Designing a nanobody against a death-on-curing family toxin

The target is a death-on-curing family toxin from a type II toxin-antitoxin system of Sphingosinicellaceae, possibly one domain of it. The site lies mainly toward its C-terminus, taking in the D98–R100 loop, helices bearing D103–V107 and S120–A127, and the S129–R131 strand.

Target sequence: MAEAIALPPLQAILDLHRQSIERFGGSHGLRDSGAVEAALARAEQLLAYGGPDVGIHAVAAAVGYSLAKIRHPFVDGNNRVAWFTMFVILRLNGFYLDAREVDATAVVLGVADGSVDEISLVTFLQANSWRVRA

Starting nanobody sequence: QVQLQESGGGLVQAGGSLRLSCAASGSPIDENPMTWYRQAPGKQREWVATMNYRDIKNYASSVEGRFTLSRDNAKNTVYLQMNSLKPEDTAVYYCNLFYGPKFYWGQGTQVTVSS

Predicted structure:
């Protein structure tokens, strides 16, 4: 039986946003909690169709893309929260996301401005994560 | 400007081996992830394997154990050694490089595995 893919609860994403604002600056605020729920629902949909080695990177990308490009649920910090949420999703599922800071910044800004599409974000995550167990 | 060129494709019998090369210019391969994709006729492009900036390698489950990534930094080239080839490995193989925020693609190299 395939191992279940774990997703963070809504509150964890909200906590990531709060901590991100406290640590790196910007304005607090949540415009639309339904938008965060919709991003997680997108991930649930992909779980039904994803394969073992592509499924988790696609799941993480779907949430990150939704937060940074499509929905913008927060007043500020959507890009940083998108990155941290993808990191958490991958980490919960046995992958460590590790990219040079300049590349992490560039890919999320590219998502936000439309130069990096969701499939390309999956490519980035596949290139910059690895299993954490031997 | 970044340019990528694949080579090494060809026709091979099932069980055979090929080594693909992806030569990069305009970006050092040891600073940016290099990814192989493939696309079979009538199918969507499929991720195959990636080598990241720390020389960590990830493979799709369909190729793990059969395909091996390596690189030669002096030639700014990444290799995909493909062993135990199967007819379902038949595809055009593309290499890809992220050099932020752009992804660069090669023209592709055809791999055909006959039964």
């Amino acid at each position: 039986m395939a191992e279940a893919i774990a997703l963070p609860p809504l509150q964890a994403i909200l906590d990531l946003h709060r901590q991100s604002i406290e640590r790196f600056g910007g304005s607090h605020g949540l415009r639309d909690s339904g938008a965060v729920e919709a991003a997680l629902a997108r991930a649930e949909q992909l779980l039904a169709y994803g394969g073992p080695d592509v499924g988790i990177h696609a799941v993480a990308a779907a949430v990150g893309y939704s937060l940074a490009k499509i929905r913008h649920p927060f007043v500020d910090g959507n890009n940083r929260v998108a990155w941290f949420t993808m990191f958490v999703i991958l980490r919960l599922n046995g992958f460590y996301l590790d990219a040079r800071e300049v590349d992490a910044t560039a890919v999320v800004l590219g998502v936000a401005d439309g130069s990096v599409d969701e499939i390309s974000l999956v490519t980035f995550l596949q290139a910059n994560s690895w299993r954490v167990r031997a | 400007q970044v340019q990528l060129q694949e080579s090494g494709g060809g026709l091979v019998q099932a069980g055979g081996s090929l080594r693909l090369s992806c030569a990069a210019s305009g970006s050092p391969i040891d600073e940016n992830p290099m990814t192989w994709y493939r696309q079979a006729p009538g199918k969507q492009r499929e991720w195959v394997a990636t080598m990241n900036y720390r020389d960590i390698k990830n493979y799709a489950s369909s190729v793990e154990g059969r395909f091996t990534l390596s690189r030669d930094n002096a030639k700014n080239t990444v290799y995909l050694q493909m062993n135990s080839l199967k007819p379902e490995d038949t595809a055009v193989y593309y290499c890809n490089l992220f050099y932020g925020p752009k992804f660069y693609w090669g023209q592709g190299t055809q791999v055909t595995v006959s039964s």

Residues are numbered sequentially along each chain, without an antibody numbering scheme. All structures and outcomes here are computed, and none is measured in an experiment. Each mutant is built from the running best and compared with it, and every replacement is in the binder.

1. What does N32D+F103W do? The binder's N32, in CDR1, grazes target R100 and D103, while its F103, in CDR3, rests against target V116, S120, T123 and F124. Result: Predicted binding is greatly reduced, and the starting design stays. The mutant cannot be placed reliably on the target. Tryptophan may crowd the helix, or aspartate may be repelled by target D103, but the two effects cannot be separated.

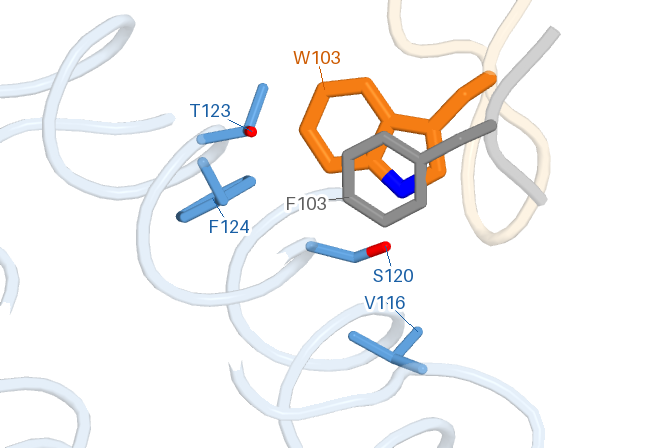
Close-up of F103W with target V116, S120, T123 and F124, showing the old side chain in gray, the new one in orange and target residues in blue. In every panel, a dashed line is a polar contact in that particular model; the text follows the consensus of the predictions, so the two can differ.

2. What follows from Y59L, at a CDR2 position with no lasting target contact? Result: Predicted binding is essentially unchanged, so the replacement is dropped. Leucine also stays clear, suggesting that this side chain matters little. Elsewhere, binder Y37 gains contacts with target Q126 and the T123 backbone, and binder T50 with target W130, without evident benefit.

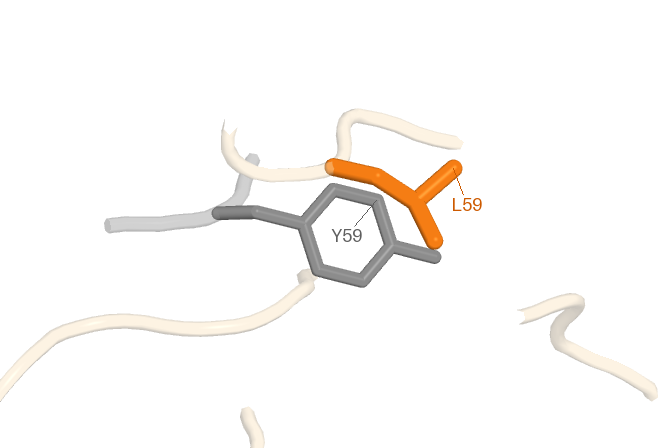
Close-up of Y59L, with no target residue near enough to draw.

3. How does F98M fare? The binder's F98, in CDR3, lies against target D103, A106, V107 and F124. Result: The replacement is predicted to stabilize the complex and joins the running best. Methionine keeps target D103 and F124, gives up A106 and V107, and reaches N128. The pose shifts: binder Y37 settles against target Q126, binder T50 hydrogen-bonds to the Q126 backbone, and binder N58 moves its hydrogen bond from the backbone of target S129 to that of R131. A flexible chain may allow better seating than the rigid ring.

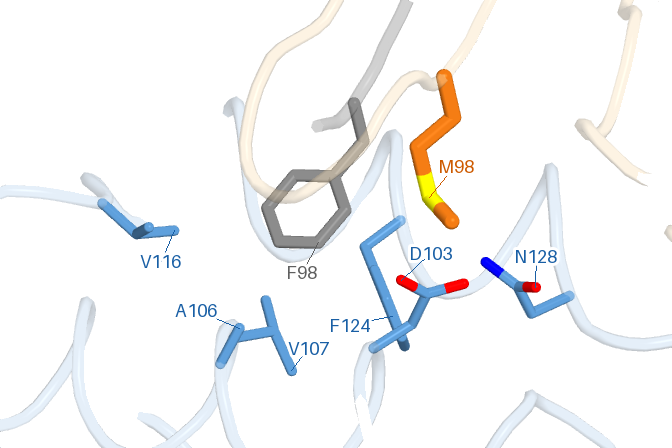
Close-up of F98M with target D103, A106, V107, V116, F124 and N128.

4. What happens with P33E+Y59D? The binder's P33, in CDR1, sits against target A127, and its Y59 now makes a backbone hydrogen bond to target R131. Result: The mutant ranks far worse and is discarded. Its position on the target is uncertain. Glutamate seems a poor partner for a small nonpolar alanine, though Y59D may contribute too.

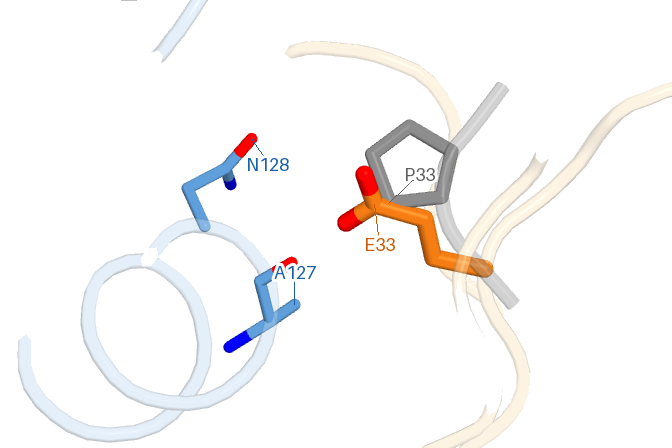
Close-up of P33E with target A127 and N128.

5. What is the effect of I56K+N96G? The binder's I56, in CDR2, leans on target W130, and its N96, at the base of CDR3, brushes target T123. Result: The pair is predicted to destabilize the complex severely and is not kept. No dependable binding arrangement emerges. Lysine may cover the tryptophan less well, and glycine may loosen CDR3, but neither is tested alone.

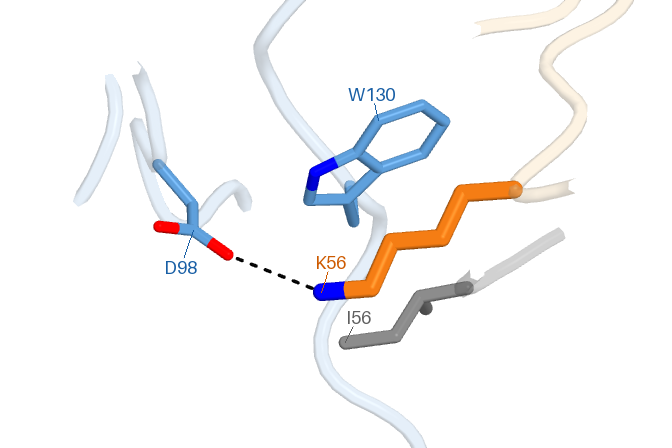
Close-up of I56K with target D98 and W130.

6. What does Y53Q do? The binder's Y53, in CDR2, hydrogen-bonds to target D98 and lies along target D98, A99 and R100. Result: Predicted binding is sharply reduced, so tyrosine stays. The mutant has no well-defined placement. Glutamine can donate hydrogen bonds but lacks the broad, flat ring that probably holds this target loop.

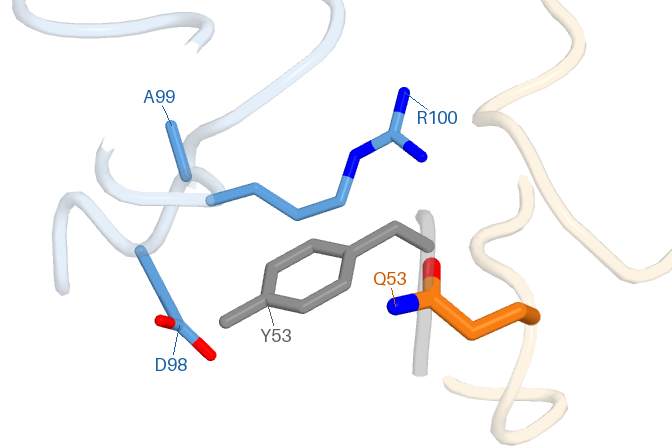
Close-up of Y53Q with target D98, A99 and R100.

7. How does N58S compare? The binder's N58, in CDR2, contacts target W130 and hydrogen-bonds to the backbone of target R131. Result: Predicted binding is improved, and N58S is carried forward with F98M. Serine makes the same contacts, so these do not explain the gain. Its shorter side chain may fit more comfortably against the strand.

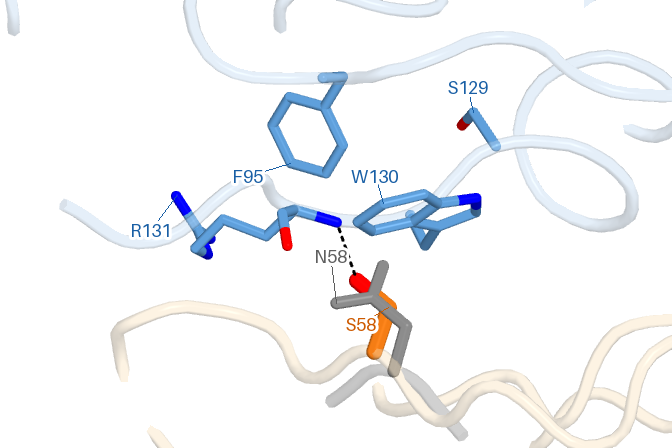
Close-up of N58S with target F95, S129, W130 and R131.

8. What follows from T35Y, where the binder's CDR1 threonine only skims target A127? Result: This mutant ranks much worse and is set aside. Its contacts cannot be predicted with confidence. A light contact need not mean spare room, and a ring here probably crowds the target helix or neighboring binder residues.

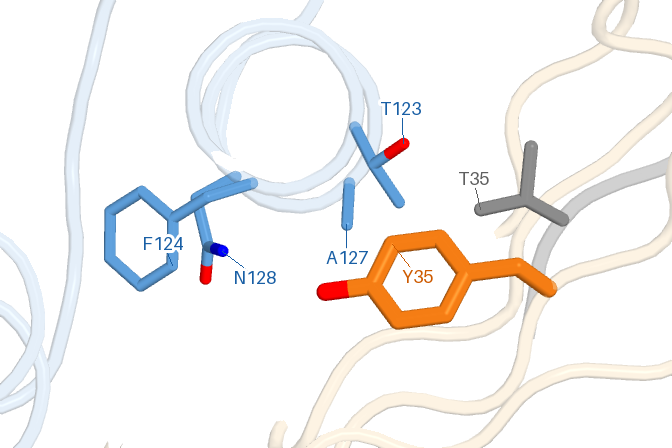
Close-up of T35Y with target T123, F124, A127 and N128.

9. What happens with Y53F+S58G? The binder's Y53 lines the target's D98–R100 loop and hydrogen-bonds to D98, while its S58 meets target W130 and hydrogen-bonds to the R131 backbone. Result: The pair is predicted to destabilize the complex and is dropped. Phenylalanine still covers the loop but loses the hydrogen bond. Glycine hardly reaches target W130, and the bonds from binder positions 58 and 59 to target R131 disappear, although binder N52 gains contact with W130. The lost hydrogen bonds plausibly explain the decline, with each replacement's share unknown.

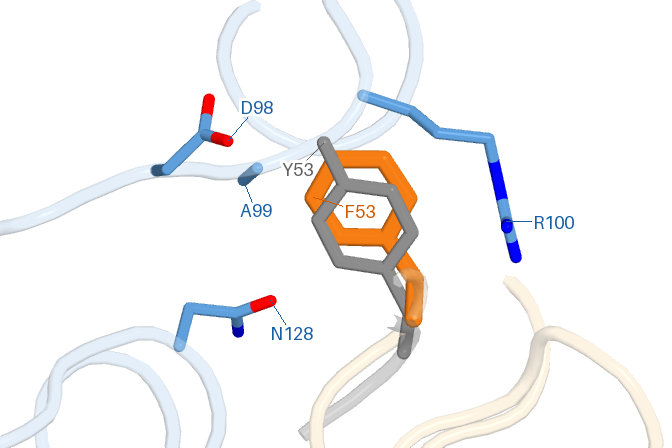
Close-up of Y53F with target D98, A99, R100 and N128.

10. What is the effect of M34T, at a CDR1 position without persistent target contact? Result: The mutant ranks about level, and the running best stands. Threonine does not engage the target either. This side chain usually points into the nanobody core, which may explain the indifference.

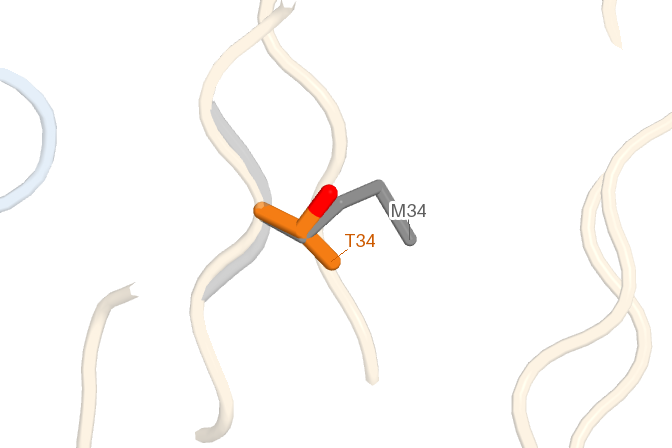
Close-up of M34T, with no target residue within drawing range.

11. How does T50Y+I56M fare in CDR2? The binder's T50 hydrogen-bonds to the backbone of target Q126 and touches target A127, while its I56 rests on target W130. Result: A large loss of predicted binding rules the pair out. The mutant finds no reliable docking position. Tyrosine may be too big for threonine's place against the helix, but a cost from methionine cannot be excluded.

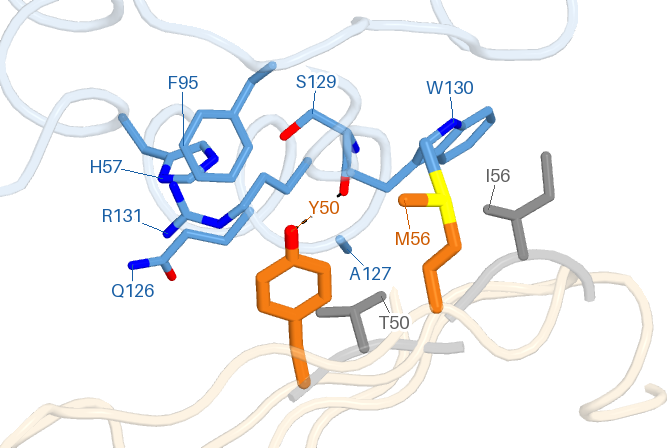
Close-up of T50Y+I56M with target H57, F95, Q126, A127, S129, W130 and R131.

12. What does P33K do, where the binder's proline meets target A127? Result: Lysine is predicted to destabilize the complex greatly, and proline stays. How the mutant would sit is unclear. Together with the P33E-containing mutant, this suggests that the position favors a compact nonpolar residue, or proline's backbone rigidity, over a long side chain of either charge.

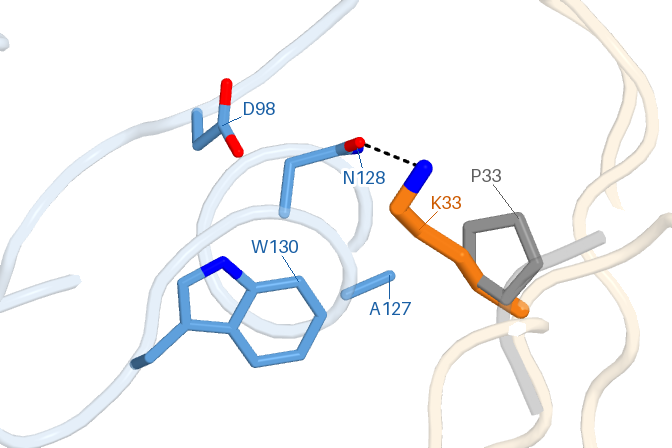
Close-up of P33K with target D98, A127, N128 and W130.

13. What follows from T35S+Y53I? The binder's T35 lightly contacts target A127, and its Y53 spans the target's D98–R100 loop, hydrogen-bonding to D98. Result: The mutant ranks far below the running best and is discarded. No trustworthy arrangement is predicted. Isoleucine, like glutamine, lacks the ring, which could be enough to explain this, so serine at binder position 35 cannot be judged.

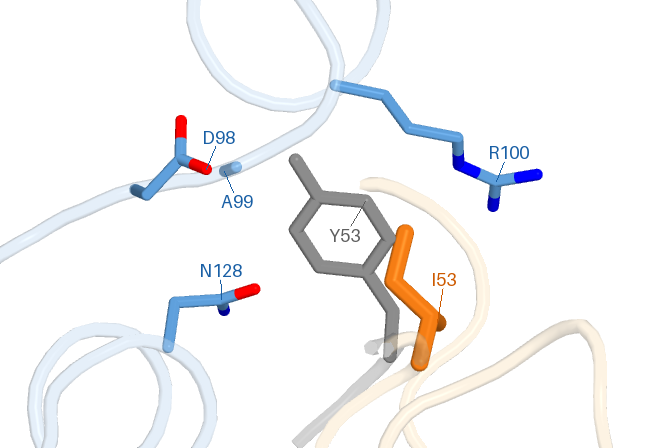
Close-up of Y53I with target D98, A99, R100 and N128.

14. What happens with R54V, where the binder's CDR2 arginine forms a salt bridge with target D98? Result: Predicted binding falls steeply, so arginine is retained. The mutant's placement is unresolved. Valine has neither the charge nor the reach to pair with the aspartate, suggesting that this salt bridge anchors the loop.

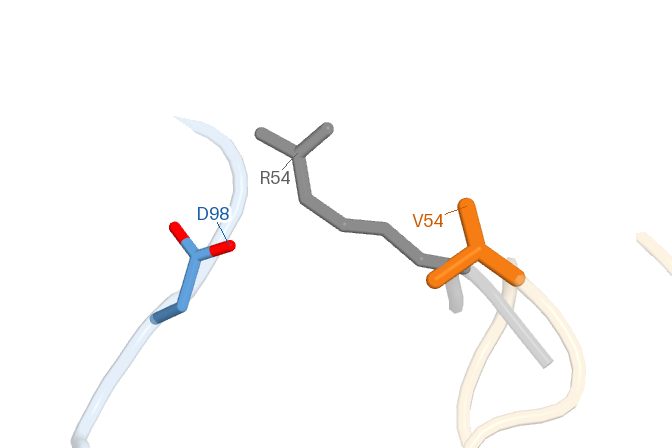
Close-up of R54V with target D98.

15. How does N52T+P101I compare? The binder's N52, in CDR2, grazes target A127 and W130, and its P101, in CDR3, has no regular target contact. Result: The mutant ranks better, and both replacements enter the running best. Threonine lightly touches target A127, S129 and W130. Isoleucine nestles against target D103, A106, V107 and F124, the patch once covered by binder F98. Filling this largely nonpolar surface is a plausible source of the gain, though neither replacement is isolated.

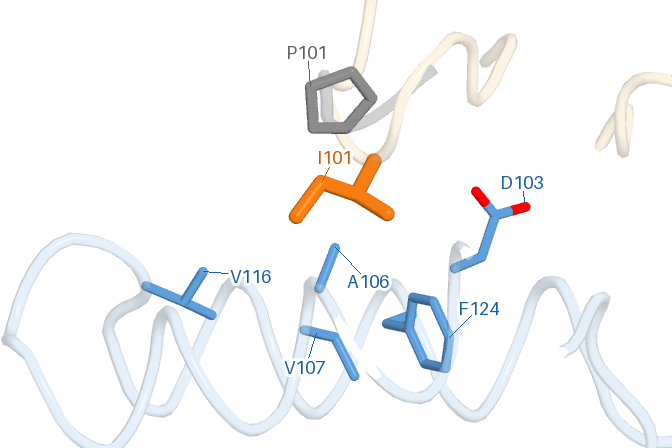
Close-up of P101I with target D103, A106, V107, V116 and F124.

16. What is the effect of E31D? The binder's E31, in CDR1, holds target R100 through a salt bridge and a backbone hydrogen bond. Result: Predicted binding hardly changes, and glutamate stays. Aspartate keeps the salt bridge without the backbone bond, so either acid appears to serve.

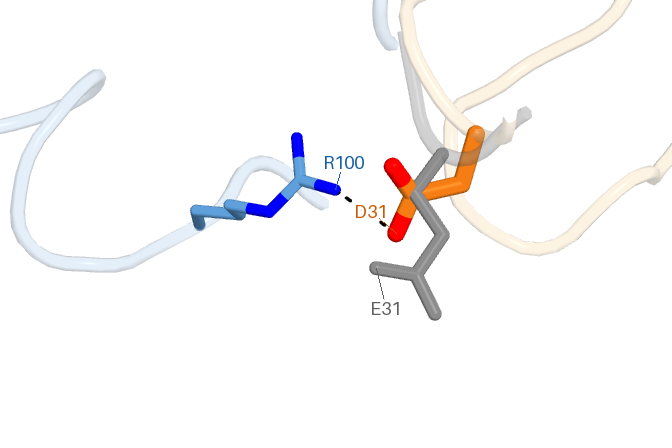
Close-up of E31D with target R100.

17. What does Y99V do, at a CDR3 position that makes no consistent target contact? Result: The ranking is about the same, and the replacement is not adopted. Valine also stays off the target. Binder R54 loses its packing against target D98, and binder M98 its contact with target D103, apparently at little cost.

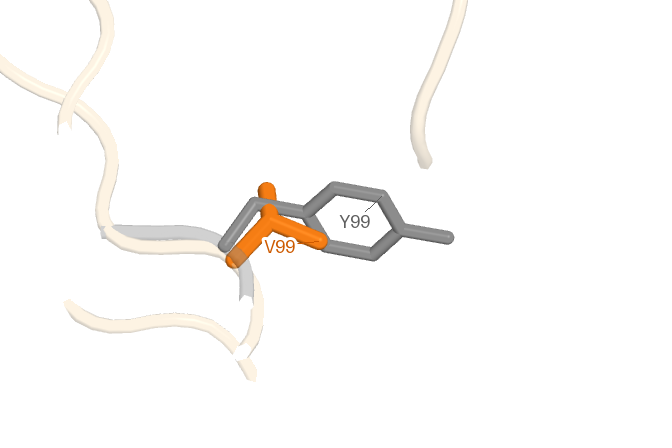
Close-up of Y99V, with no target residue close enough to show.

18. What follows from T35W, where the binder's threonine just reaches target A127? Result: The replacement is predicted to destabilize the complex heavily and is left out. The mutant cannot be positioned with any certainty. As with tyrosine, the likely cause is too much bulk in a tight space.

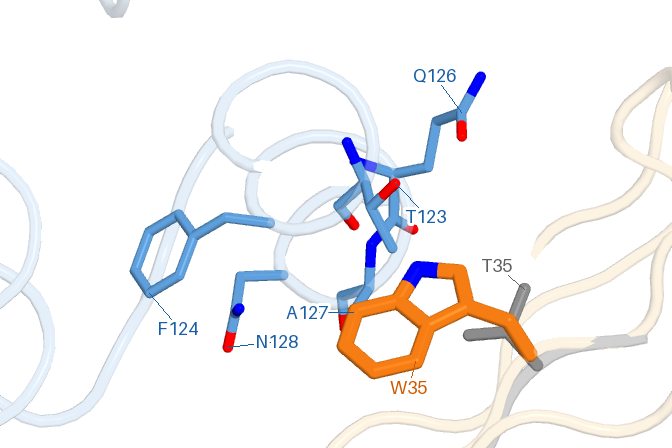
Close-up of T35W, with the mutant overlaid on the earlier design's pose, showing target T123, F124, Q126, A127 and N128.

The overall best design carries N52T+N58S+F98M+P101I. It ranks far better than the start, and its interface is predicted with confidence.

Final nanobody sequence: QVQLQESGGGLVQAGGSLRLSCAASGSPIDENPMTWYRQAPGKQREWVATMTYRDIKSYASSVEGRFTLSRDNAKNTVYLQMNSLKPEDTAVYYCNLMYGIKFYWGQGTQVTVSS

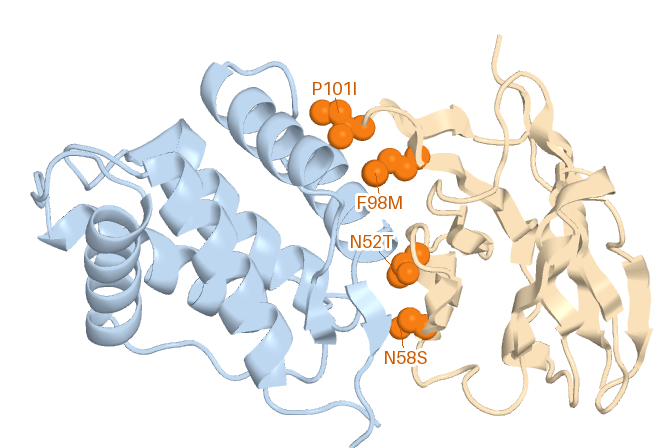
The whole final complex, with the target in pale blue, the binder in pale orange and side chains that differ from the start as orange spheres.

At the target's D98–R100 loop, the predictions favor an aromatic ring at binder position 53, probably with tyrosine's hydroxyl, and arginine at 54 to pair with target D98. Either acid at binder position 31 suits target R100. Along the target's S129–R131 strand, they favor serine over asparagine at binder position 58, with I56 beside target W130. Binder Y59 and E64 add a backbone hydrogen bond and a salt bridge to target R131.

On the helical surface around target F124, the predictions favor nonpolar CDR3 side chains: methionine over phenylalanine at 98, isoleucine at 101 (tested only with N52T), and the original F103. Around target Q126 and A127, the favored design keeps the compact binder residues P33, T35 and T50, with framework Y37 and W47 against Q126. The predictions argue against large rings at binder position 35, long charged side chains at 33, and removing the ring at 53 or the arginine at 54. Bulk at binder position 50 is also suspect, though it is tested only in a pair.